Interviewer: The target is a BadM/Rrf2 family transcriptional regulator: MPKLFWMSSIQNMRMSEGVEWAVHCCLNLAWTGPDRALTATRLAAYYDLPAAYLNKQLQALARAGIVTSTPGPRGGFRLARPAASITLADLVTAIEGPEPAFRCAEIRRRGPGATAVDDTRCAVDQAMGRAELAWRRELAGQALSDLMATVDRTAPDAPERARRWFAT

The starting binder is a nanobody: QVQLVESGGGMVQPGGSLRLSCAASGFTFSGYSTSWVRRAPGKGPEWVSDIVGRGAYIWYADSVKGRFTISRDNAKNTLYLQMNSLKPEDTALYYCARHELIDGERVIHWGQGTQVTVSS

Predicted structure:
């Protein structure tokens, strides 16, 4: 009983592997554009992942308007909008859905302690609200272009290695 | 203070060419991605192109790919858009845009725009 309650609350605060791979895929799309669309098969091969798994993530990004998909032998995925307009918050929402980031179990206000819950509710709600807002602001404030600039500083050869690999 | 001043617009016939410029001041131009955005009559804004970093990463909307070329000259603090094979659908007010993070919120700075009109 207590274990299931705690696990549900903790799950809402973490970033899944799907989000992490979505970020990596979008970086490769940005580095290799505008000349090239990348298929789920080629992206999966680059990371040694199952193509079906990665295609599921890419389709979720397409439904969210983050990437576009073109069918056919020269088709694949491209960014649907500028890297500067795509935030980490956009990627999280596309993959994880619109679920709240931080949710505590709602305490029912009944019985002898109901007044005590009402008396403290504002403080608890404000503290949890501040934490959720800070987390949302951090994700919404980081764009794909910011990550690209960081990679250029810390690993300047990585974009060119990716471009070279996807050209073959 | 951030300033973006677009120029180079005008009237051209279909199939013609124009080169737009955006003079940037009040910030370290080379440190920011910059974009071209257009607004056609009666329509909302449309992203046209973006250039990130020192010019290594470029994005184009499908509607302009192959016809438009974005570039930047960081020594002159200037963003360019070379527009070839212009169509009547390209008629719009063209803006230079820069993204900025202020107090955890992403803000877009715009110039006043330069008008491009493509008609016979």
């Amino acid at each position: 009983m207590p274990k299931l309650f705690w696990m549900s609350s903790i799950q809402n605060m973490r970033m899944s592997e799907g989000v992490e791979w979505a970020v990596h895929c979008c970086l490769n799309l940005a580095w290799t554009g505008p000349d090239r669309a990348l298929t789920a098969t080629r992206l999966a091969a680059y990371y040694d992942l199952p193509a079906a798994y990665l295609n599921k993530q890419l389709q979720a990004l397409a439904r969210a308007g983050i990437v576009t998909s073109t069918p056919g032998p020269r088709g694949g995925f491209r960014l649907a909008r500028p890297a500067a307009s795509i935030t980490l918050a956009d990627l999280v929402t596309a993959i994880e859905g619109p679920e709240p980031a931080f949710r505590c179990a709602e305490i029912r206000r009944r019985g002898p302690g109901a007044t005590a819950v009402d008396d403290t509710r504002c403080a608890v709600d404000q503290a949890m609200g501040r934490a959720e807002l800070a987390w949302r602001r951090e994700l919404a404030g980081q764009a794909l272009s910011d990550l690209m600039a960081t990679v250029d500083r810390t690993a300047p050869d990585a974009p060119e290695r990716a471009r070279r690999w996807f050209a073959t | 203070q951030v300033q973006l001043v677009e120029s180079g617009g005008g009237m051209v016939q279909p199939g013609g060419s124009l080169r737009l410029s955006c003079a940037a001041s009040g910030f370290t131009f080379s440190g920011y991605s910059t974009s071209w955005v257009r607004r056609a009559p009666g329509k909302g804004p449309e992203w046209v192109s973006d250039i990130v970093g020192r010019g290594a990463y470029i994005w184009y909307a499908d509607s302009v790919k192959g016809r438009f070329t974005i570039s930047r000259d960081n020594a002159k603090n200037t963003l360019y858009l070379q527009m070839n094979s212009l169509k009547p659908e390209d008629t719009a007010l063209y803006y230079c845009a820069r993204h900025e993070l202020i107090d955890g919120e992403r803000v877009i700075h715009w110039g006043q725009g330069t008008q491009v009109t493509v008609s016979s």

Where do they meet?

Designer: Every structure and outcome here is a computed prediction, untested by experiment. Numbering is sequential along each chain, without an antibody scheme. In the binder's CDR2 loop, Y57 lies against target W31, M148, D152 and P159, while W59 follows target L79 through P82. Binder D50 and framework W47 also meet that proline. CDR3 reaches target A84, S85, G141 and D146.

Interviewer: What happens to binding with D50->I/I58->H/H99->L?

Designer: It is predicted to get much weaker. Originally, these residues touch target P82, P34 and the A84–S85 pair, respectively. The variant has no reliable pose, so its new contacts are unknown and no single mutation can take the blame.

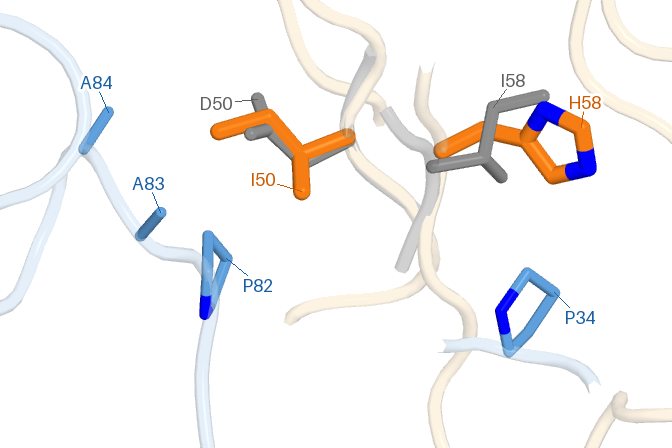
D50->I/I58->H overlaid near target P34, P82 and A84, with old side chains gray, new ones orange and target residues blue. Dashes in these pictures mark polar contacts in a single prediction; some don't hold up in repeat predictions, and the text doesn't count them.

Interviewer: Does I58->A/W59->I/H99->L reduce affinity?

Designer: Yes, predicted affinity falls sharply, and the binder's placement becomes uncertain. Binder W59 covers target L79 through P82 and hydrogen-bonds to the L79 backbone. Isoleucine has neither the broad ring nor its donor, a plausible cost, though the other mutations may contribute.

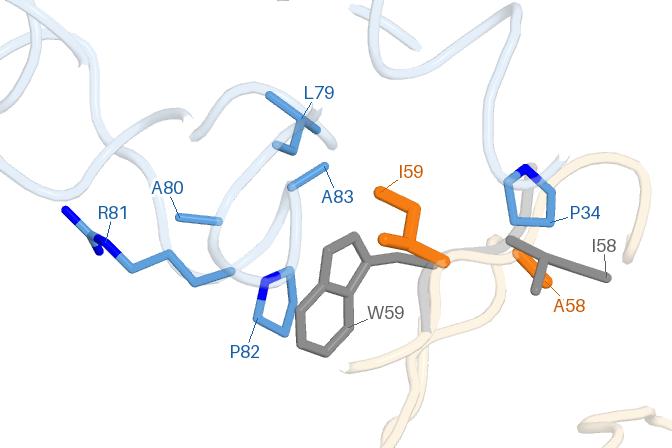
W59->I/I58->A overlaid near target P34 and L79 through A83.

Interviewer: Your verdict on Y57->V/W59->R/L101->I: a help, a hindrance, or neither?

Designer: A major predicted hindrance. Both CDR2 rings go, one from target W31 and M148, the other from the target's P82 loop, and the CDR3 residue touching target G141 changes too. No dependable pose emerges, but lost aromatic packing is a reasonable suspect.

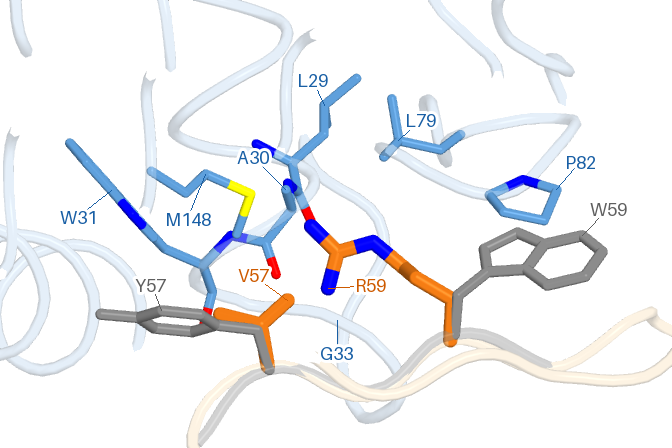
Y57->V/W59->R overlaid near target W31, L79, P82 and M148.

Interviewer: What if we go with T34->S/H99->F/L101->R?

Designer: Binding is expected to weaken. Binder T34 has no consistent contact, whereas H99 meets target A84 and S85, and L101 meets target G141. The larger CDR3 replacements might fit less well, but the pose is too uncertain to tell.

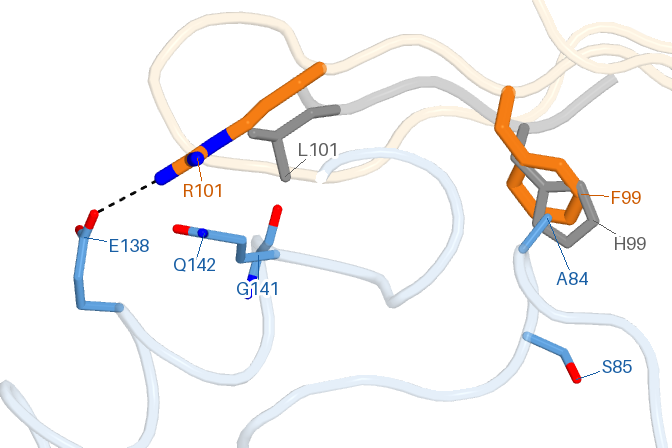
L101->R/H99->F beside target A84, S85 and G141.

Interviewer: Does D50->W/Y57->K lower affinity?

Designer: Yes, greatly, in the prediction. Tryptophan could crowd target P82, where the small aspartate sits. Lysine could pair with target D152, but cannot reproduce tyrosine's flat surface against target W31 and M148. Both are inferences, since the complex is unresolved.

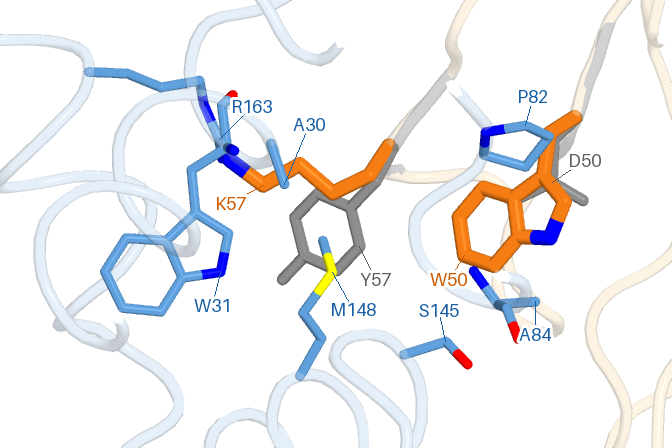
Y57->K/D50->W overlaid near target W31, P82 and M148.

Interviewer: Is S33->R/V52->A a help, a hindrance, or neither?

Designer: A large hindrance to modelled binding. Binder S33 only grazes target A84 and S145, and V52 rests on that same serine. A long arginine may lack room, while alanine offers less packing surface. There is no trustworthy pose to check either idea.

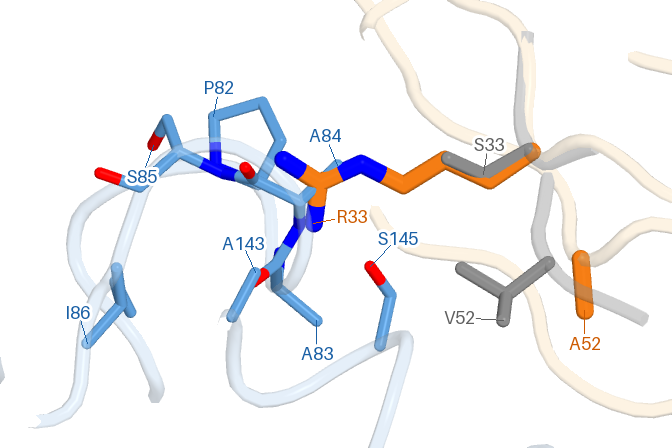
S33->R/V52->A overlaid near target A84 and S145.

Interviewer: What happens with I58->Y/W59->F/G104->E?

Designer: Predicted binding gets much weaker, with no settled arrangement. Phenylalanine stays aromatic but cannot donate tryptophan's hydrogen bond to target L79. That may matter, although bulk also arrives beside target P34, and glutamate replaces a glycine that skims target R137 and G141.

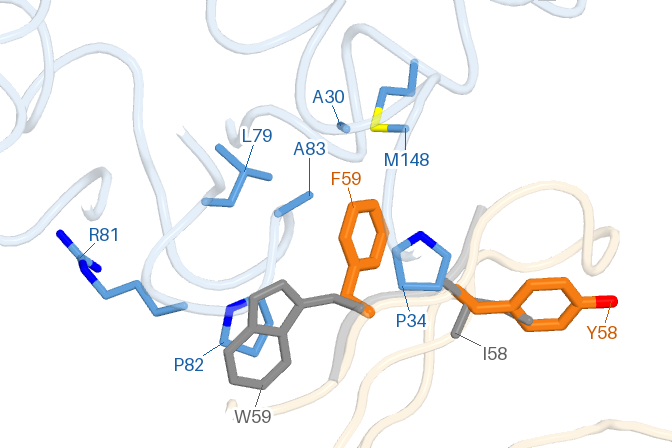
W59->F/I58->Y overlaid near target P34, L79 and P82.

Interviewer: Does D50->L/H99->P cost affinity?

Designer: Yes, computed affinity drops steeply. The original residues meet target P82, A84 and S85, and their replacements cannot be placed reliably. Proline restricts the backbone and could distort the base of CDR3, but its effect is inseparable from leucine's here.

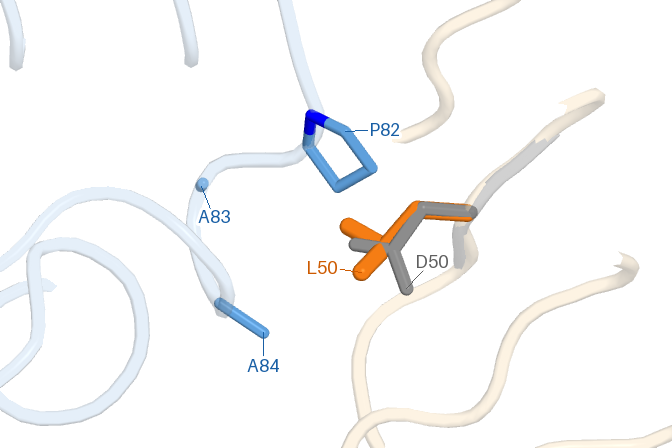
D50->L overlaid near target P82, A83 and A84.

Interviewer: How do you judge D50->R/R106->T?

Designer: A severe hindrance, by prediction. Threonine cannot keep binder R106's salt bridge to target D146, and a long positive side chain replaces a short negative one beside target P82. Either could hurt, and the new geometry is unclear. The starting design remains the current lead.

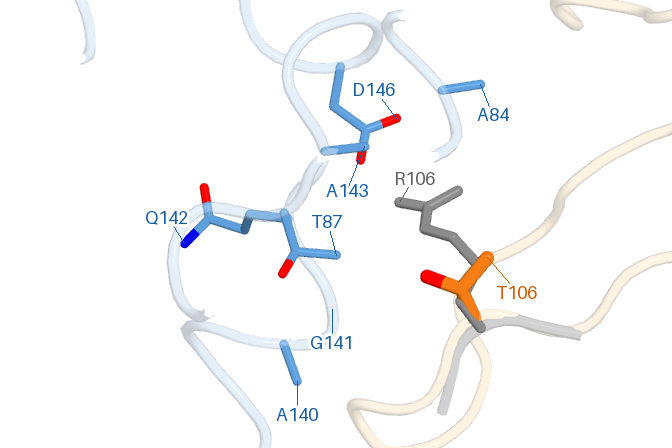
R106->T overlaid near target A84, G141 and D146.

Interviewer: What does G55->R/L101->K do to binding?

Designer: It is predicted to improve greatly. Binder G55 has no lasting contact, but arginine there lies against target D152 and P156, forming a salt bridge with the aspartate and a hydrogen bond to the proline's backbone. Lysine at 101 keeps leucine's contact with target G141 and adds a hydrogen bond to its backbone. Binder R106 also settles against that glycine.

Long side chains with positive, hydrogen-donating tips plausibly suit these acidic and backbone oxygens, though the credit belongs to the pair. This variant becomes the current lead.

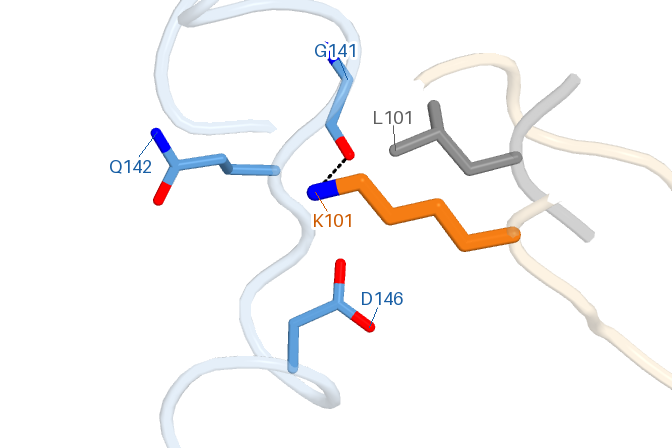
L101->K beside target G141, Q142 and D146.

Interviewer: Does G31->D/Y32->G/V52->T reduce affinity?

Designer: No, it raises predicted affinity. Neither CDR1 position holds a contact before or after. Threonine gives up the contact V52 has with target M148 in the current lead, and binder W59 loses its packing against target L79 while keeping the hydrogen bond. The contacts don't explain the gain. All three mutations carry forward into the current lead.

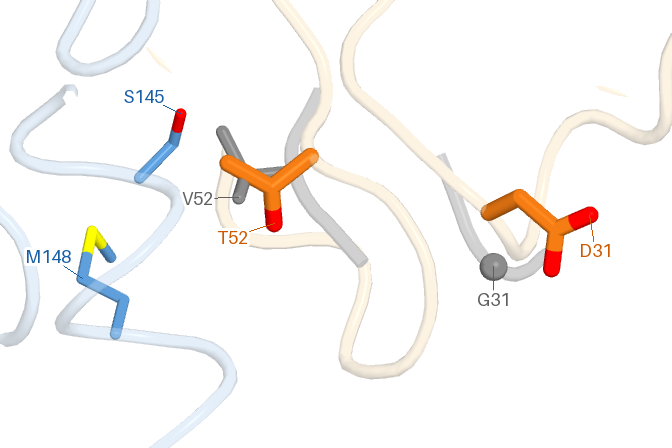
V52->T/G31->D with target S145 and M148.

Interviewer: Would you call Y57->R/G104->A/E105->A a help or a hindrance?

Designer: A strong predicted hindrance. It removes the tyrosine that meets target W31, M148 and D152, along with binder E105's salt bridge to target R137. Binder G104 only brushes target G141. Losing the ring or the bridge could be responsible, but no convincing pose shows what replaces them.

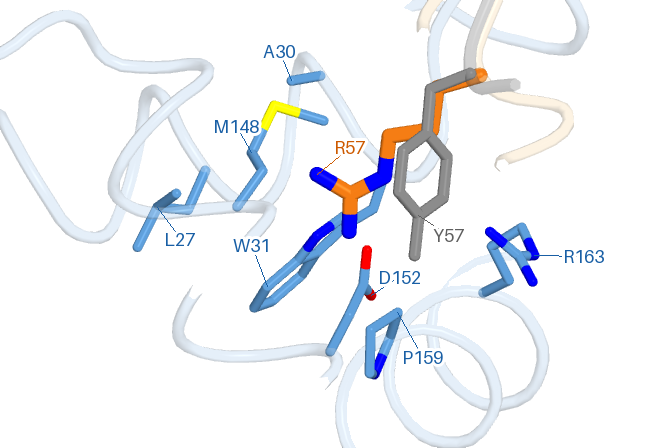
Y57->R overlaid near target W31, M148 and D152.

Interviewer: And if we go with R55->S/H99->F?

Designer: Modelled binding gets weaker. Serine makes no sustained contact, forfeiting arginine's salt bridge to target D152 and hydrogen bond to target P156. Phenylalanine keeps histidine's contact with target A84 and adds S85. The lost arginine looks the likelier cause, though it isn't isolated.

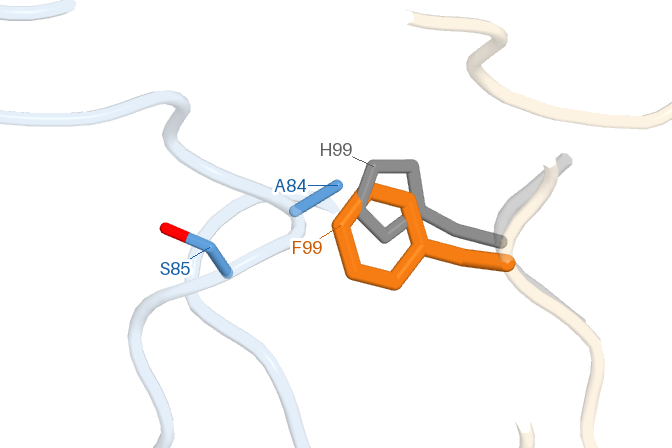
H99->F beside target A84 and S85.

Interviewer: Does R55->S/H99->F/E105->K weaken the binder's hold?

Designer: Yes, it is expected to, relative to the current lead. Serine again loses target D152 and P156, and phenylalanine meets target A84 and S85. Lysine at 105 also gives up the salt bridge to target R137. The setback is broadly like the previous one, so that bridge's own value remains unclear.

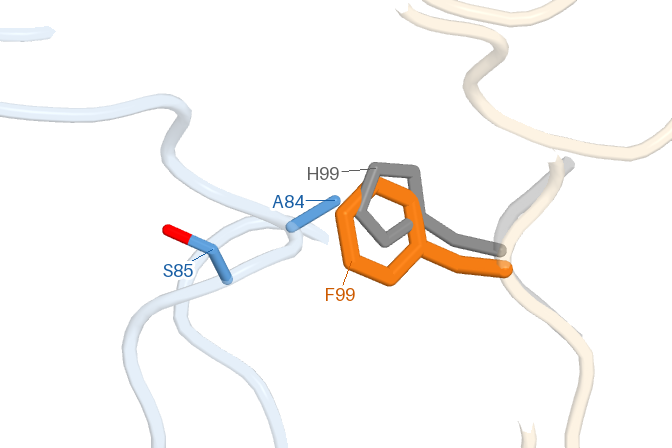
H99->F in this variant, with target A84 and S85.

Interviewer: What is your verdict on S35->Y/Y57->H/K101->A?

Designer: A major hindrance to predicted binding. Histidine hydrogen-bonds to target D152 and R163 and touches M148 and P159, but loses tyrosine's contact with target W31. Alanine loses lysine's hydrogen bond to target G141 and only skims the surface. Binder position 35 goes from grazing target P82 to resting on A84, and binder T52 picks up target S145. Apparently, new contacts needn't compensate for those surrendered.

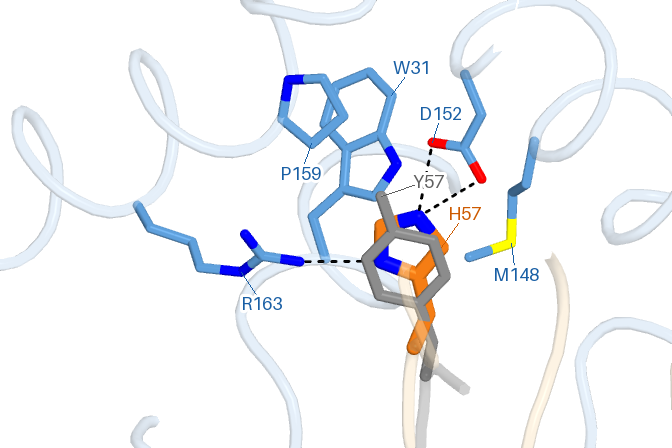
Y57->H among target W31, M148, D152, P159 and R163.

Interviewer: What happens with T52->S/A56->G/V107->I?

Designer: Nothing really; predicted binding is roughly unchanged. None of these positions engages the target consistently, before or after, which may be why small changes are tolerated. Binder R55 gains packing against target P156, while K101 loses packing against target G141. The current lead stays.

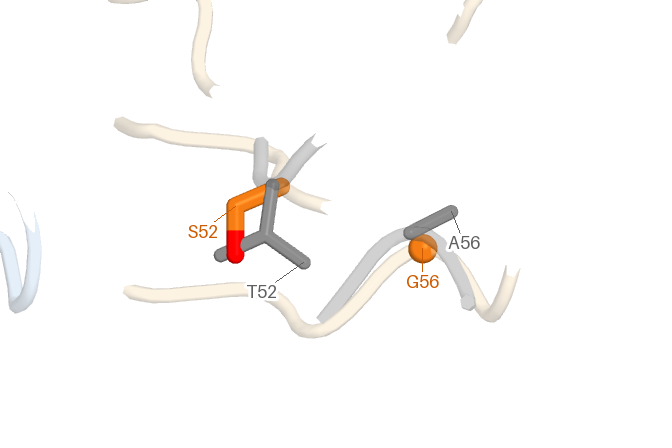
T52->S/A56->G, with no target residue close enough to draw.

Interviewer: Does Y57->Q/G104->Y reduce affinity?

Designer: Yes, the predicted loss is large, and the pose is uncertain. Glutamine might still hydrogen-bond to target D152, but has no ring for target W31 and M148. Replacing the binder glycine near target G141 with tyrosine could also crowd or strain CDR3.

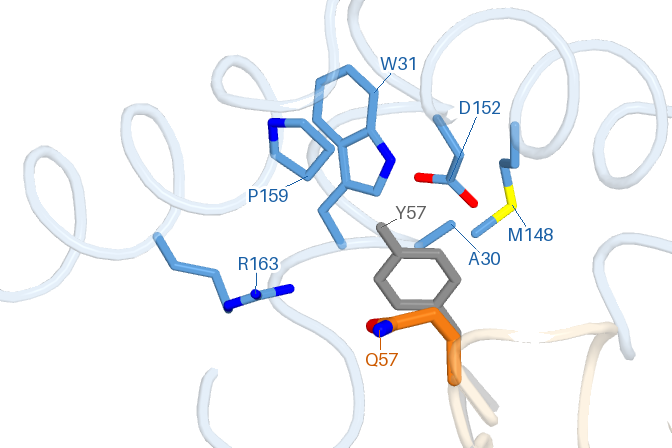
Y57->Q overlaid near target W31, M148 and D152.

Interviewer: Which design comes out best overall?

Designer: The one carrying G31->D/Y32->G/V52->T/G55->R/L101->K, with a confidently modelled interface and far better predicted binding than the start. Its sequence is: QVQLVESGGGMVQPGGSLRLSCAASGFTFSDGSTSWVRRAPGKGPEWVSDITGRRAYIWYADSVKGRFTISRDNAKNTLYLQMNSLKPEDTALYYCARHEKIDGERVIHWGQGTQVTVSS

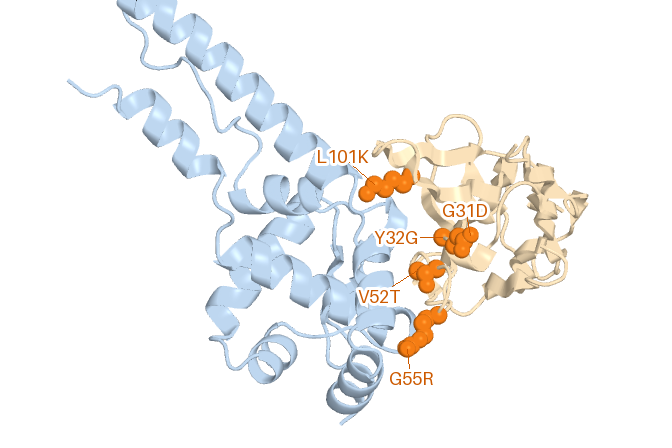
The final complex, with the target pale blue, the binder pale orange and side chains that differ from the start as orange spheres.

Interviewer: So what does this target want from a binder?

Designer: The predictions favor aromatics that both pack and hydrogen-bond: tyrosine at 57 for target W31, M148 and D152, and tryptophan at 59 for target L79 through P82. They also favor long positive side chains as a pair, with arginine at 55 reaching target D152 and P156, and lysine at 101 reaching the target's G141 backbone.

In support, binder W47 and D50 meet target P82, Y60 meets target P34, H99 and R106 meet target A84, and E105 pairs with target R137.

The predictions argue against replacing either CDR2 aromatic, shortening R55, or exchanging D50 for something hydrophobic or bulky. Variants that replace H99 also fare worse, while modest changes at 52, 56 and 107 appear tolerated. Every variant combines mutations, so each single-position preference remains an inference.